# Minibinder design against an EthD domain-containing protein

A tryptophan on a β-strand marked one end of the binding site on this target, an EthD domain-containing protein from leotiomyceta. From there, a hydrophobic surface ran between strands and helices, bordered by tyrosines and charged residues. The 88-residue minibinder faced it mainly with helices 1 and 3.

Target sequence: MPQLLRMTLLMKRKEGMSVEEFRRYWAEVHAAKFLSVSLVKDHLVKYQRFYSLLELVSSASSRNFHTPSVFRMDEFDGGAEFWAESMEDLEAVFASQEYYEKVYLDEDNFLDREKSRTLIGWEDVSL

Starting binder: MSARSRTVRSEAESRSGRRYTVEIPAGLRRLFQMMFALGAVTDEDVEELRRILAEADGRLSEETIERFRALLRKVFERAKRLQEEAAR

Backbone model:
């Protein structure tokens, strides 16, 4: 199996939006817009969303994970993950006018882009 | 689209540790984030990026997108080579 590229967008919800509103909008509106981009099926191997277990994160954050001598918990509300066979495949989707119009502009409706982060790399599978 | 695309102020750090602020067309923001997340952008790459953006004069044409994609591929191939060397 070829080594896949993976891009992860760690997402923080828009100020004033509840977790329930965020998850609903993302699952029912935004994800559908992403999947409607014609290039997605041709270029991506997998698309997946995950949602943070905010109850567990808040509990852990209130005690040991906020001390300077321990590690810090990032407070993202979830993330989107994209797998592709090549950088060209990722580019084809994310540089497209259709992605910009349907998906990028829709981020203003539910995301805080300033607090969101991007990771990209390739997988090294150990299973 | 309009004669000039909306731009966003973006900050980034090259592989040498030098920090830059770049005004990029909003439509390229995702690719910009991908490029710098790779960790292999050189100061020379940043100079090339600035040339691409200056010659685009705020417009997001197919030519500008293609030049940006070519730069991203160059950075990606460098990142891949560096990872292979480190994993040896």

All structures were predicted, and every outcome came from comparing modelled interfaces rather than from measurement. Each design was built on and compared with the current lead, initially the starting binder.

## The faces of helices 1 and 3

G27L+Q33T greatly decreased predicted affinity, and the binder could no longer be placed reliably. Its Gly27 had grazed target Phe94 and Tyr100, while its Gln33 had hydrogen-bonded to target Thr118. Leucine may have crowded the aromatic rings, or the shorter threonine may have fallen out of reach of its partner.

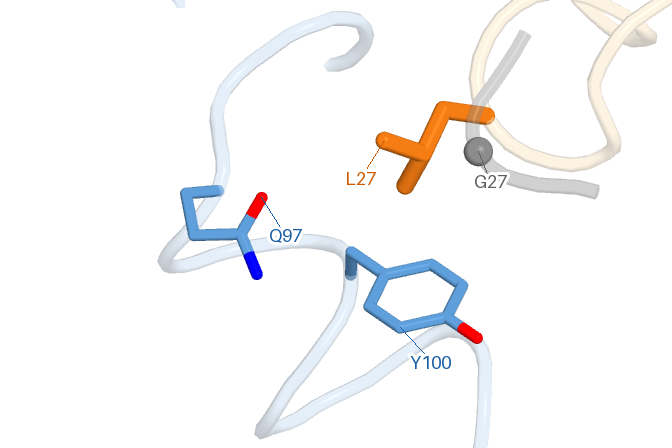
G27L near target Gln97 and Tyr100, with the old side chain in gray, the new one in orange and target residues in blue. Only one of the repeated predictions is pictured each time, with dashes for its possible hydrogen bonds; the description keeps to bonds found in a majority of the models.

R69D+Q83K was predicted to bind far more weakly, with no dependable docking arrangement. Binder Arg69 had formed a salt bridge with target Glu91, so aspartate probably turned attraction into repulsion. Replacing binder Gln83, which had rested against target Trp122, could also have contributed.

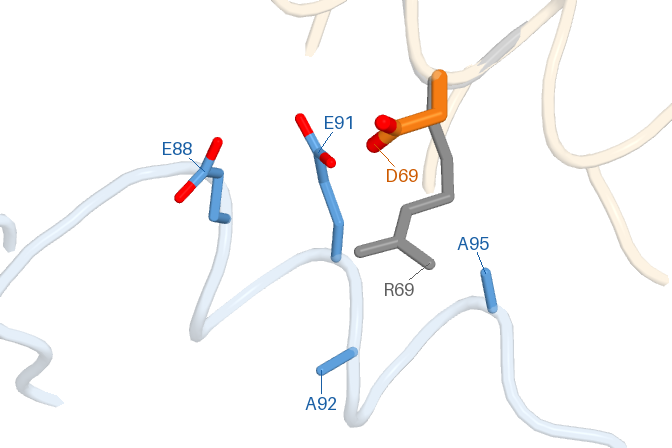
R69D overlaid on the earlier design's pose, with target Glu88, Glu91, Ala92 and Ala95.

I65V+Q83H outperformed the starting binder in silico and became the current lead, so both mutations were carried forward. Binder Ile65 had only brushed target Ala95, and valine made no consistent contact. Binder His83 lay against target Trp122 as glutamine had. An imidazole ring may have suited the indole better, but neither mutation was tested alone.

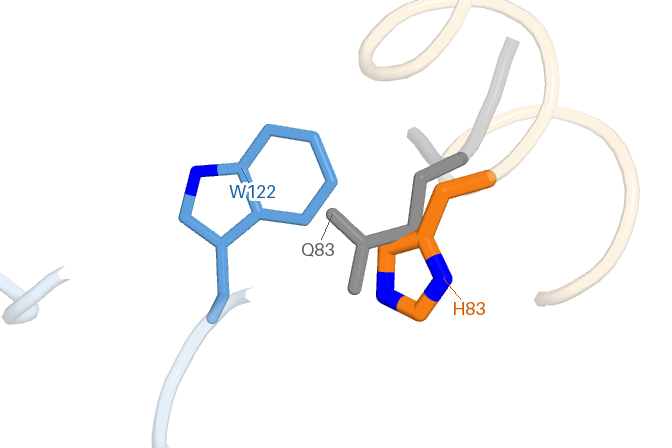
Q83H beside target Trp122.

## The hydrophobic floor and its acidic rim

With R29I+L38F, predicted affinity decreased sharply. Binder Ile29 kept the arginine's contact with target Tyr104 and lost the one with Arg113. Binder Phe38 touched target Met87 and Ile120, as leucine had, and also reached Gly121 and Trp122. Among other shifts, binder Ala26 and Leu31 parted from target Tyr100 and Phe94, respectively. The larger ring may have tilted helix 1, although Ile29 could have shared the blame.

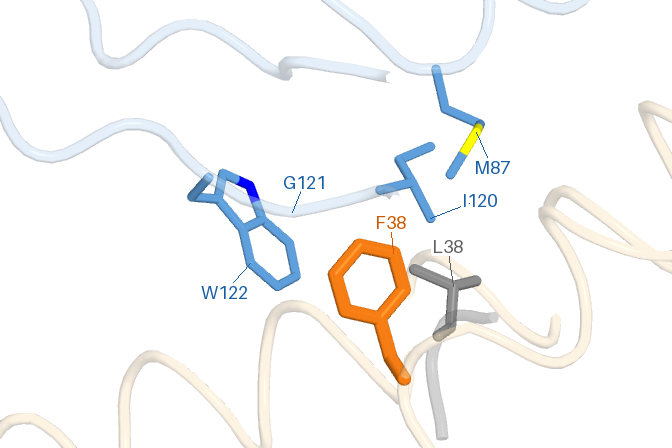
L38F with target Met87, Ile120, Gly121 and Trp122.

R30N+R69K was predicted to weaken binding greatly. Binder Arg30 had lain against target Leu9 and Phe94, hydrogen-bonded to Tyr99 and formed a salt bridge with Glu107. Asparagine retained only Phe94, adding a hydrogen bond to its backbone, and was probably too short for the rest. Binder Lys69 still touched target Glu91 but lost the salt bridge despite keeping the charge.

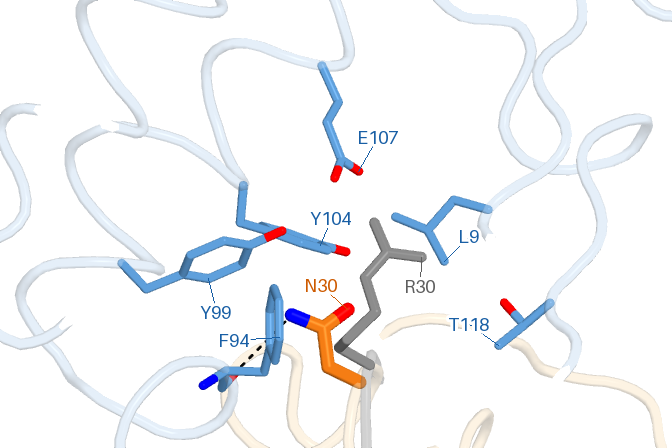
R30N among target Leu9, Phe94, Tyr99, Tyr104, Glu107 and Thr118.

R69N+K80I underperformed badly in silico and left the binder's position uncertain. Neutral asparagine could not reproduce the salt bridge to target Glu91. Binder Lys80 had leaned on target Trp122, where a branched isoleucine may have fitted less easily than a flexible chain.

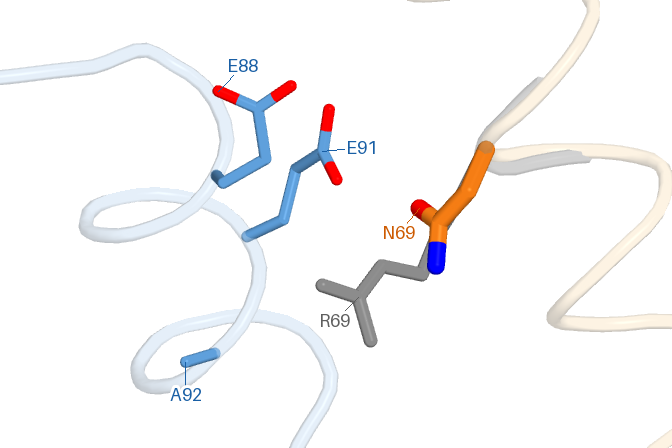
R69N overlaid on the earlier design's pose, with target Glu88, Glu91 and Ala92.

M34N+R73K caused a large decrease in predicted affinity, and no reliable complex emerged. Binder Met34 had nestled against target Met7 and Leu90, a hydrophobic setting that would offer an amide little in return for shedding water. Binder Arg73 had paired with target Glu88 and Glu91, which lysine's compact charged group may have been unable to span.

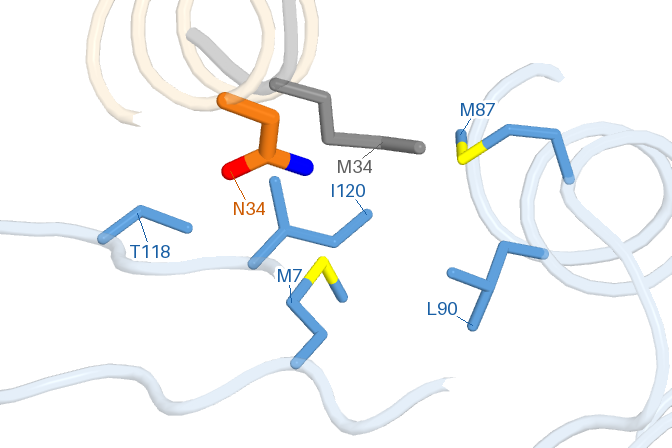
M34N with target Met7, Met87, Leu90, Thr118 and Ile120.

R30Q+F76L was predicted to bind much more weakly, without a settled orientation. Glutamine lacked the charge that binder Arg30 had offered target Glu107. Binder Phe76 had covered target Leu5, Met87 and Trp122, a patch that the smaller leucine may have underfilled.

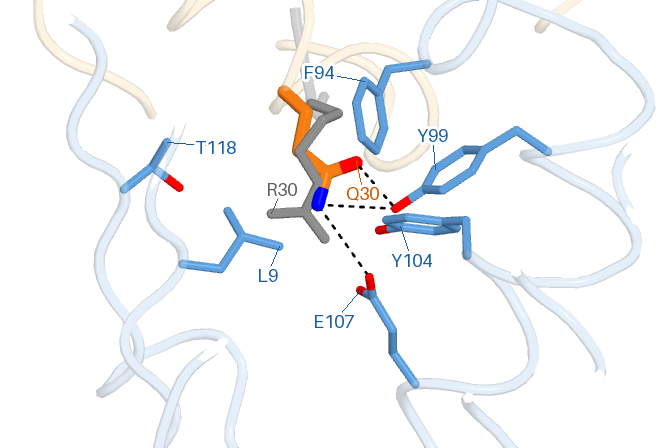
R30Q among target Leu9, Phe94, Tyr99, Tyr104, Glu107 and Thr118.

For L31H+M34F, predicted affinity decreased steeply and the docking became unreliable. Binder Leu31 had met target Phe94 and Ala95, next to the contacts of binder Met34 with target Met7 and Leu90. Histidine may have been too polar for this surface, or phenylalanine too rigid for the space that methionine had filled.

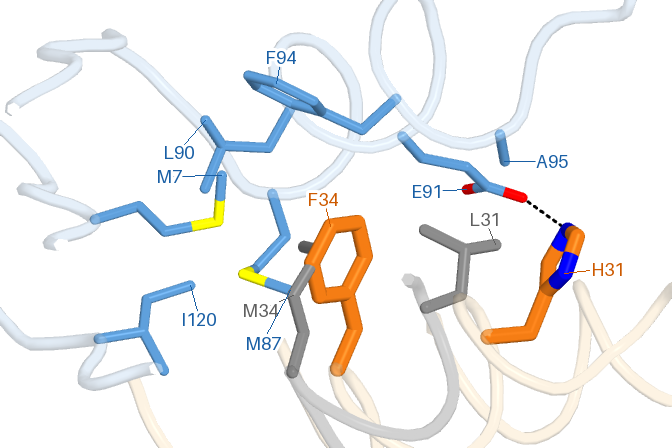
L31H+M34F with target Met7, Met87, Leu90, Glu91, Phe94, Ala95 and Ile120.

R30Y+F76R underperformed the current lead by a wide margin in silico, yielding no trustworthy complex. Tyrosine could not replace the salt bridge to target Glu107, while the new arginine would have brought a charge to target Leu5, Met87 and Trp122. Either mismatch could have accounted for the result.

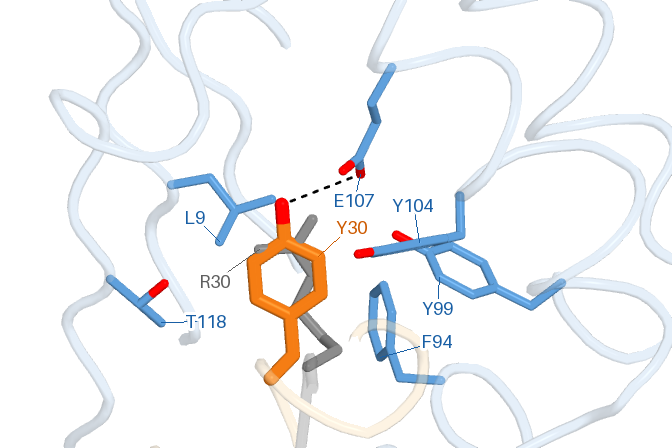
R30Y among target Leu9, Phe94, Tyr99, Tyr104, Glu107 and Thr118.

## The target strand from Thr118 to Trp122

F76L+A79F was predicted to weaken binding severely, and the binder found no clear placement. Its Ala79 had only skimmed target Trp122. A ring at that position may have collided with the tryptophan, or simply failed to make up for the ring removed from binder position 76.

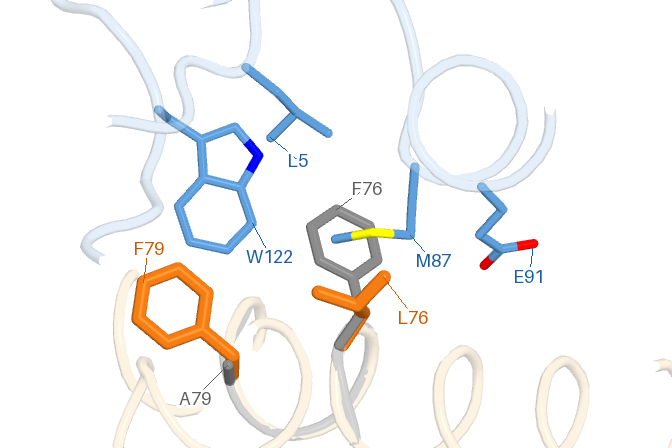
F76L+A79F overlaid on the earlier design's pose, with target Leu5, Met87, Glu91 and Trp122.

A37Y+R73F greatly decreased predicted affinity and left the binding geometry unresolved. Binder Ala37 had sat against target Thr118, possibly with too little room for tyrosine. Phenylalanine at binder position 73 also removed the charge that had paired with target Glu88 and Glu91.

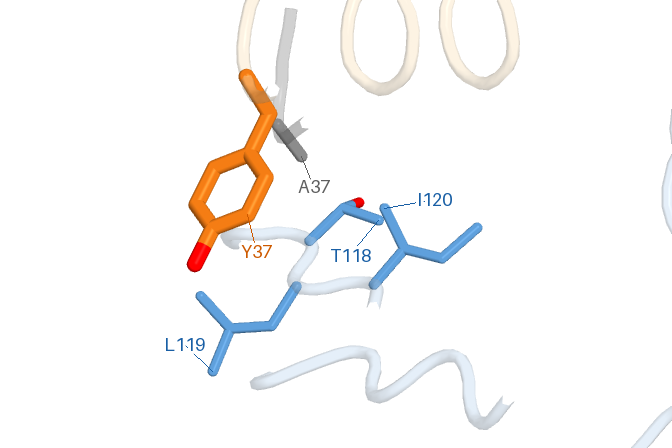
A37Y beside target Thr118, Leu119 and Ile120.

L38Y+R73N was predicted to bind far more weakly, again without a reliable arrangement. Binder Leu38 had contacted target Met87 and Ile120, where tyrosine's bulk and hydroxyl may have fitted poorly. Asparagine, meanwhile, could not sustain the salt bridges of binder Arg73.

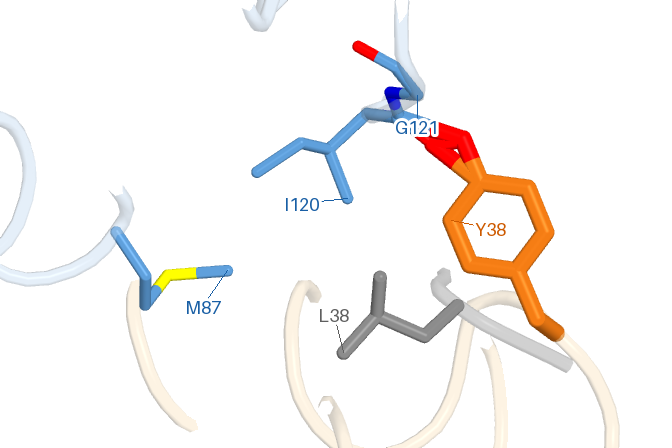
L38Y with target Met87, Ile120 and Gly121.

G27D+L38F underperformed in silico, though less drastically. Binder Asp27 pressed against target Tyr100, and binder Phe38 added target Trp122 to the leucine's partners. Binder Met34 and Ala37 also gained contacts, while binder Arg73 lost its packing against target Glu88. The contacts alone did not explain the decline, although partly burying the aspartate may have carried a cost.

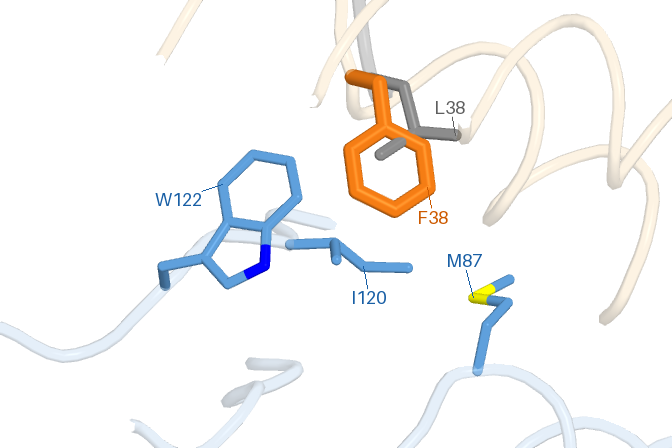
L38F with target Met87, Ile120 and Trp122.

With A37I+K80L, predicted affinity decreased sharply and the binder could not be positioned with confidence. Isoleucine may have crowded target Thr118, as suspected for tyrosine at the same position. Leucine may also have followed the surface of target Trp122 less well than binder Lys80 had.

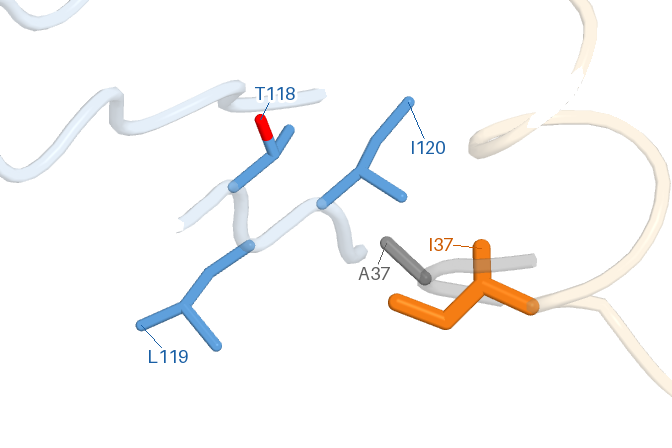
A37I beside target Thr118, Leu119 and Ile120.

## Around target Tyr104, Glu107 and Arg113

R30F+A79K was predicted to weaken binding greatly and gave no dependable complex. Phenylalanine could offer neither the hydrogen bond to target Tyr99 nor the salt bridge to Glu107. Lysine at binder position 79 would also have added bulk and charge near target Trp122.

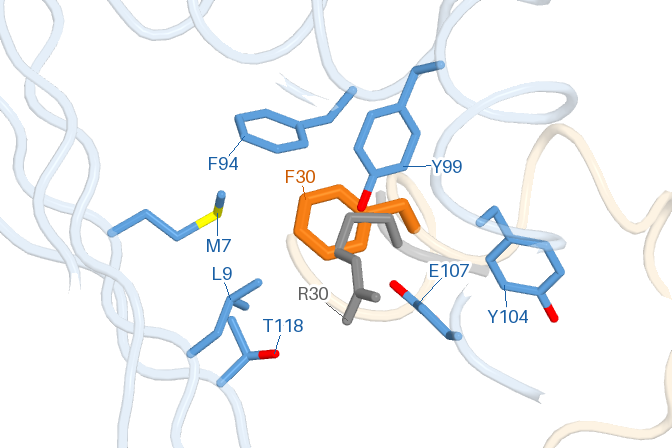
R30F among target Met7, Leu9, Phe94, Tyr99, Tyr104, Glu107 and Thr118.

V22I+R29E was predicted to bind much more tightly and became the current lead. Binder Arg29 had touched target Tyr104 but sat close to the like-charged target Arg113. Glutamate kept the Tyr104 contact and added a hydrogen bond to it. Binder Arg30 also reached target Met7 and binder Met34 reached target Phe94, while binder Leu38 lost target Met87. Relief of repulsion and the new hydrogen bond were plausible causes. Binder position 22, on a strand, made no consistent target contact before or after, but an indirect contribution could not be excluded.

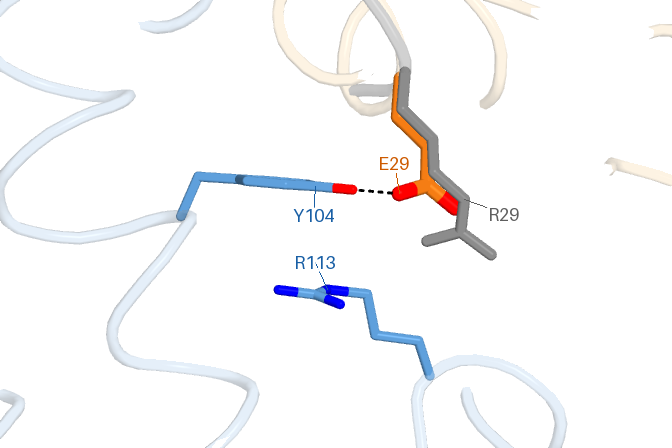
R29E with target Tyr104 and Arg113.

## The whole interface

The best design overall carried V22I+R29E+I65V+Q83H. It far outperformed the starting binder in silico, and its interface was predicted with confidence.

Final binder: MSARSRTVRSEAESRSGRRYTIEIPAGLERLFQMMFALGAVTDEDVEELRRILAEADGRLSEETVERFRALLRKVFERAKRLHEEAAR

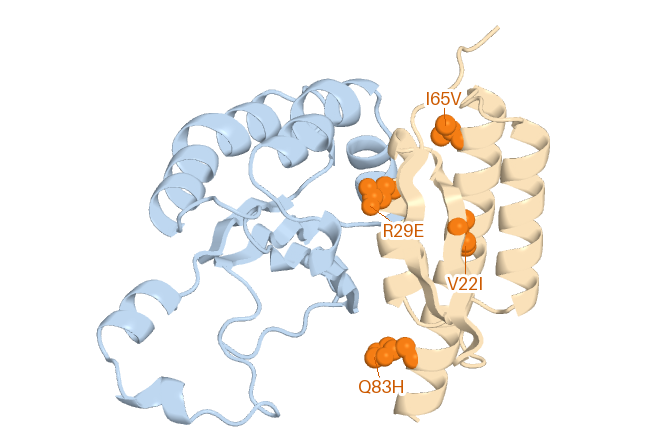
The whole final complex, with the target in pale blue, the binder in pale orange and side chains that differ from the start as orange spheres.

Because mutations came in pairs, preferences at single positions remained inferences. On helix 1, the predictions favored a long, cationic Arg30 that crossed target Met7, Leu9 and Phe94 to reach Tyr99 and Glu107. Beside it, they favored an acidic Glu29 near target Tyr104 and Arg113. Binder Leu31, Met34 and Leu38 supplied nonaromatic hydrophobic contacts, with a small Gly27 nearby and with Gln33 and Ala37 facing target Thr118.

On helix 3, they favored binder Arg69 and Arg73 opposite target Glu91, binder Leu72 against target Met87, and an aromatic binder Phe76 over target Leu5, Met87 and Trp122. Binder Lys80 and His83 completed the cover of that tryptophan.

The predictions disfavored designs that replaced binder Arg30, Arg69 or Arg73, put polar side chains on the hydrophobic floor, or enlarged binder positions 27, 37, 38 or 79. Overall, they favored matched charges and a close fit over added bulk, even where that bulk made extra contacts.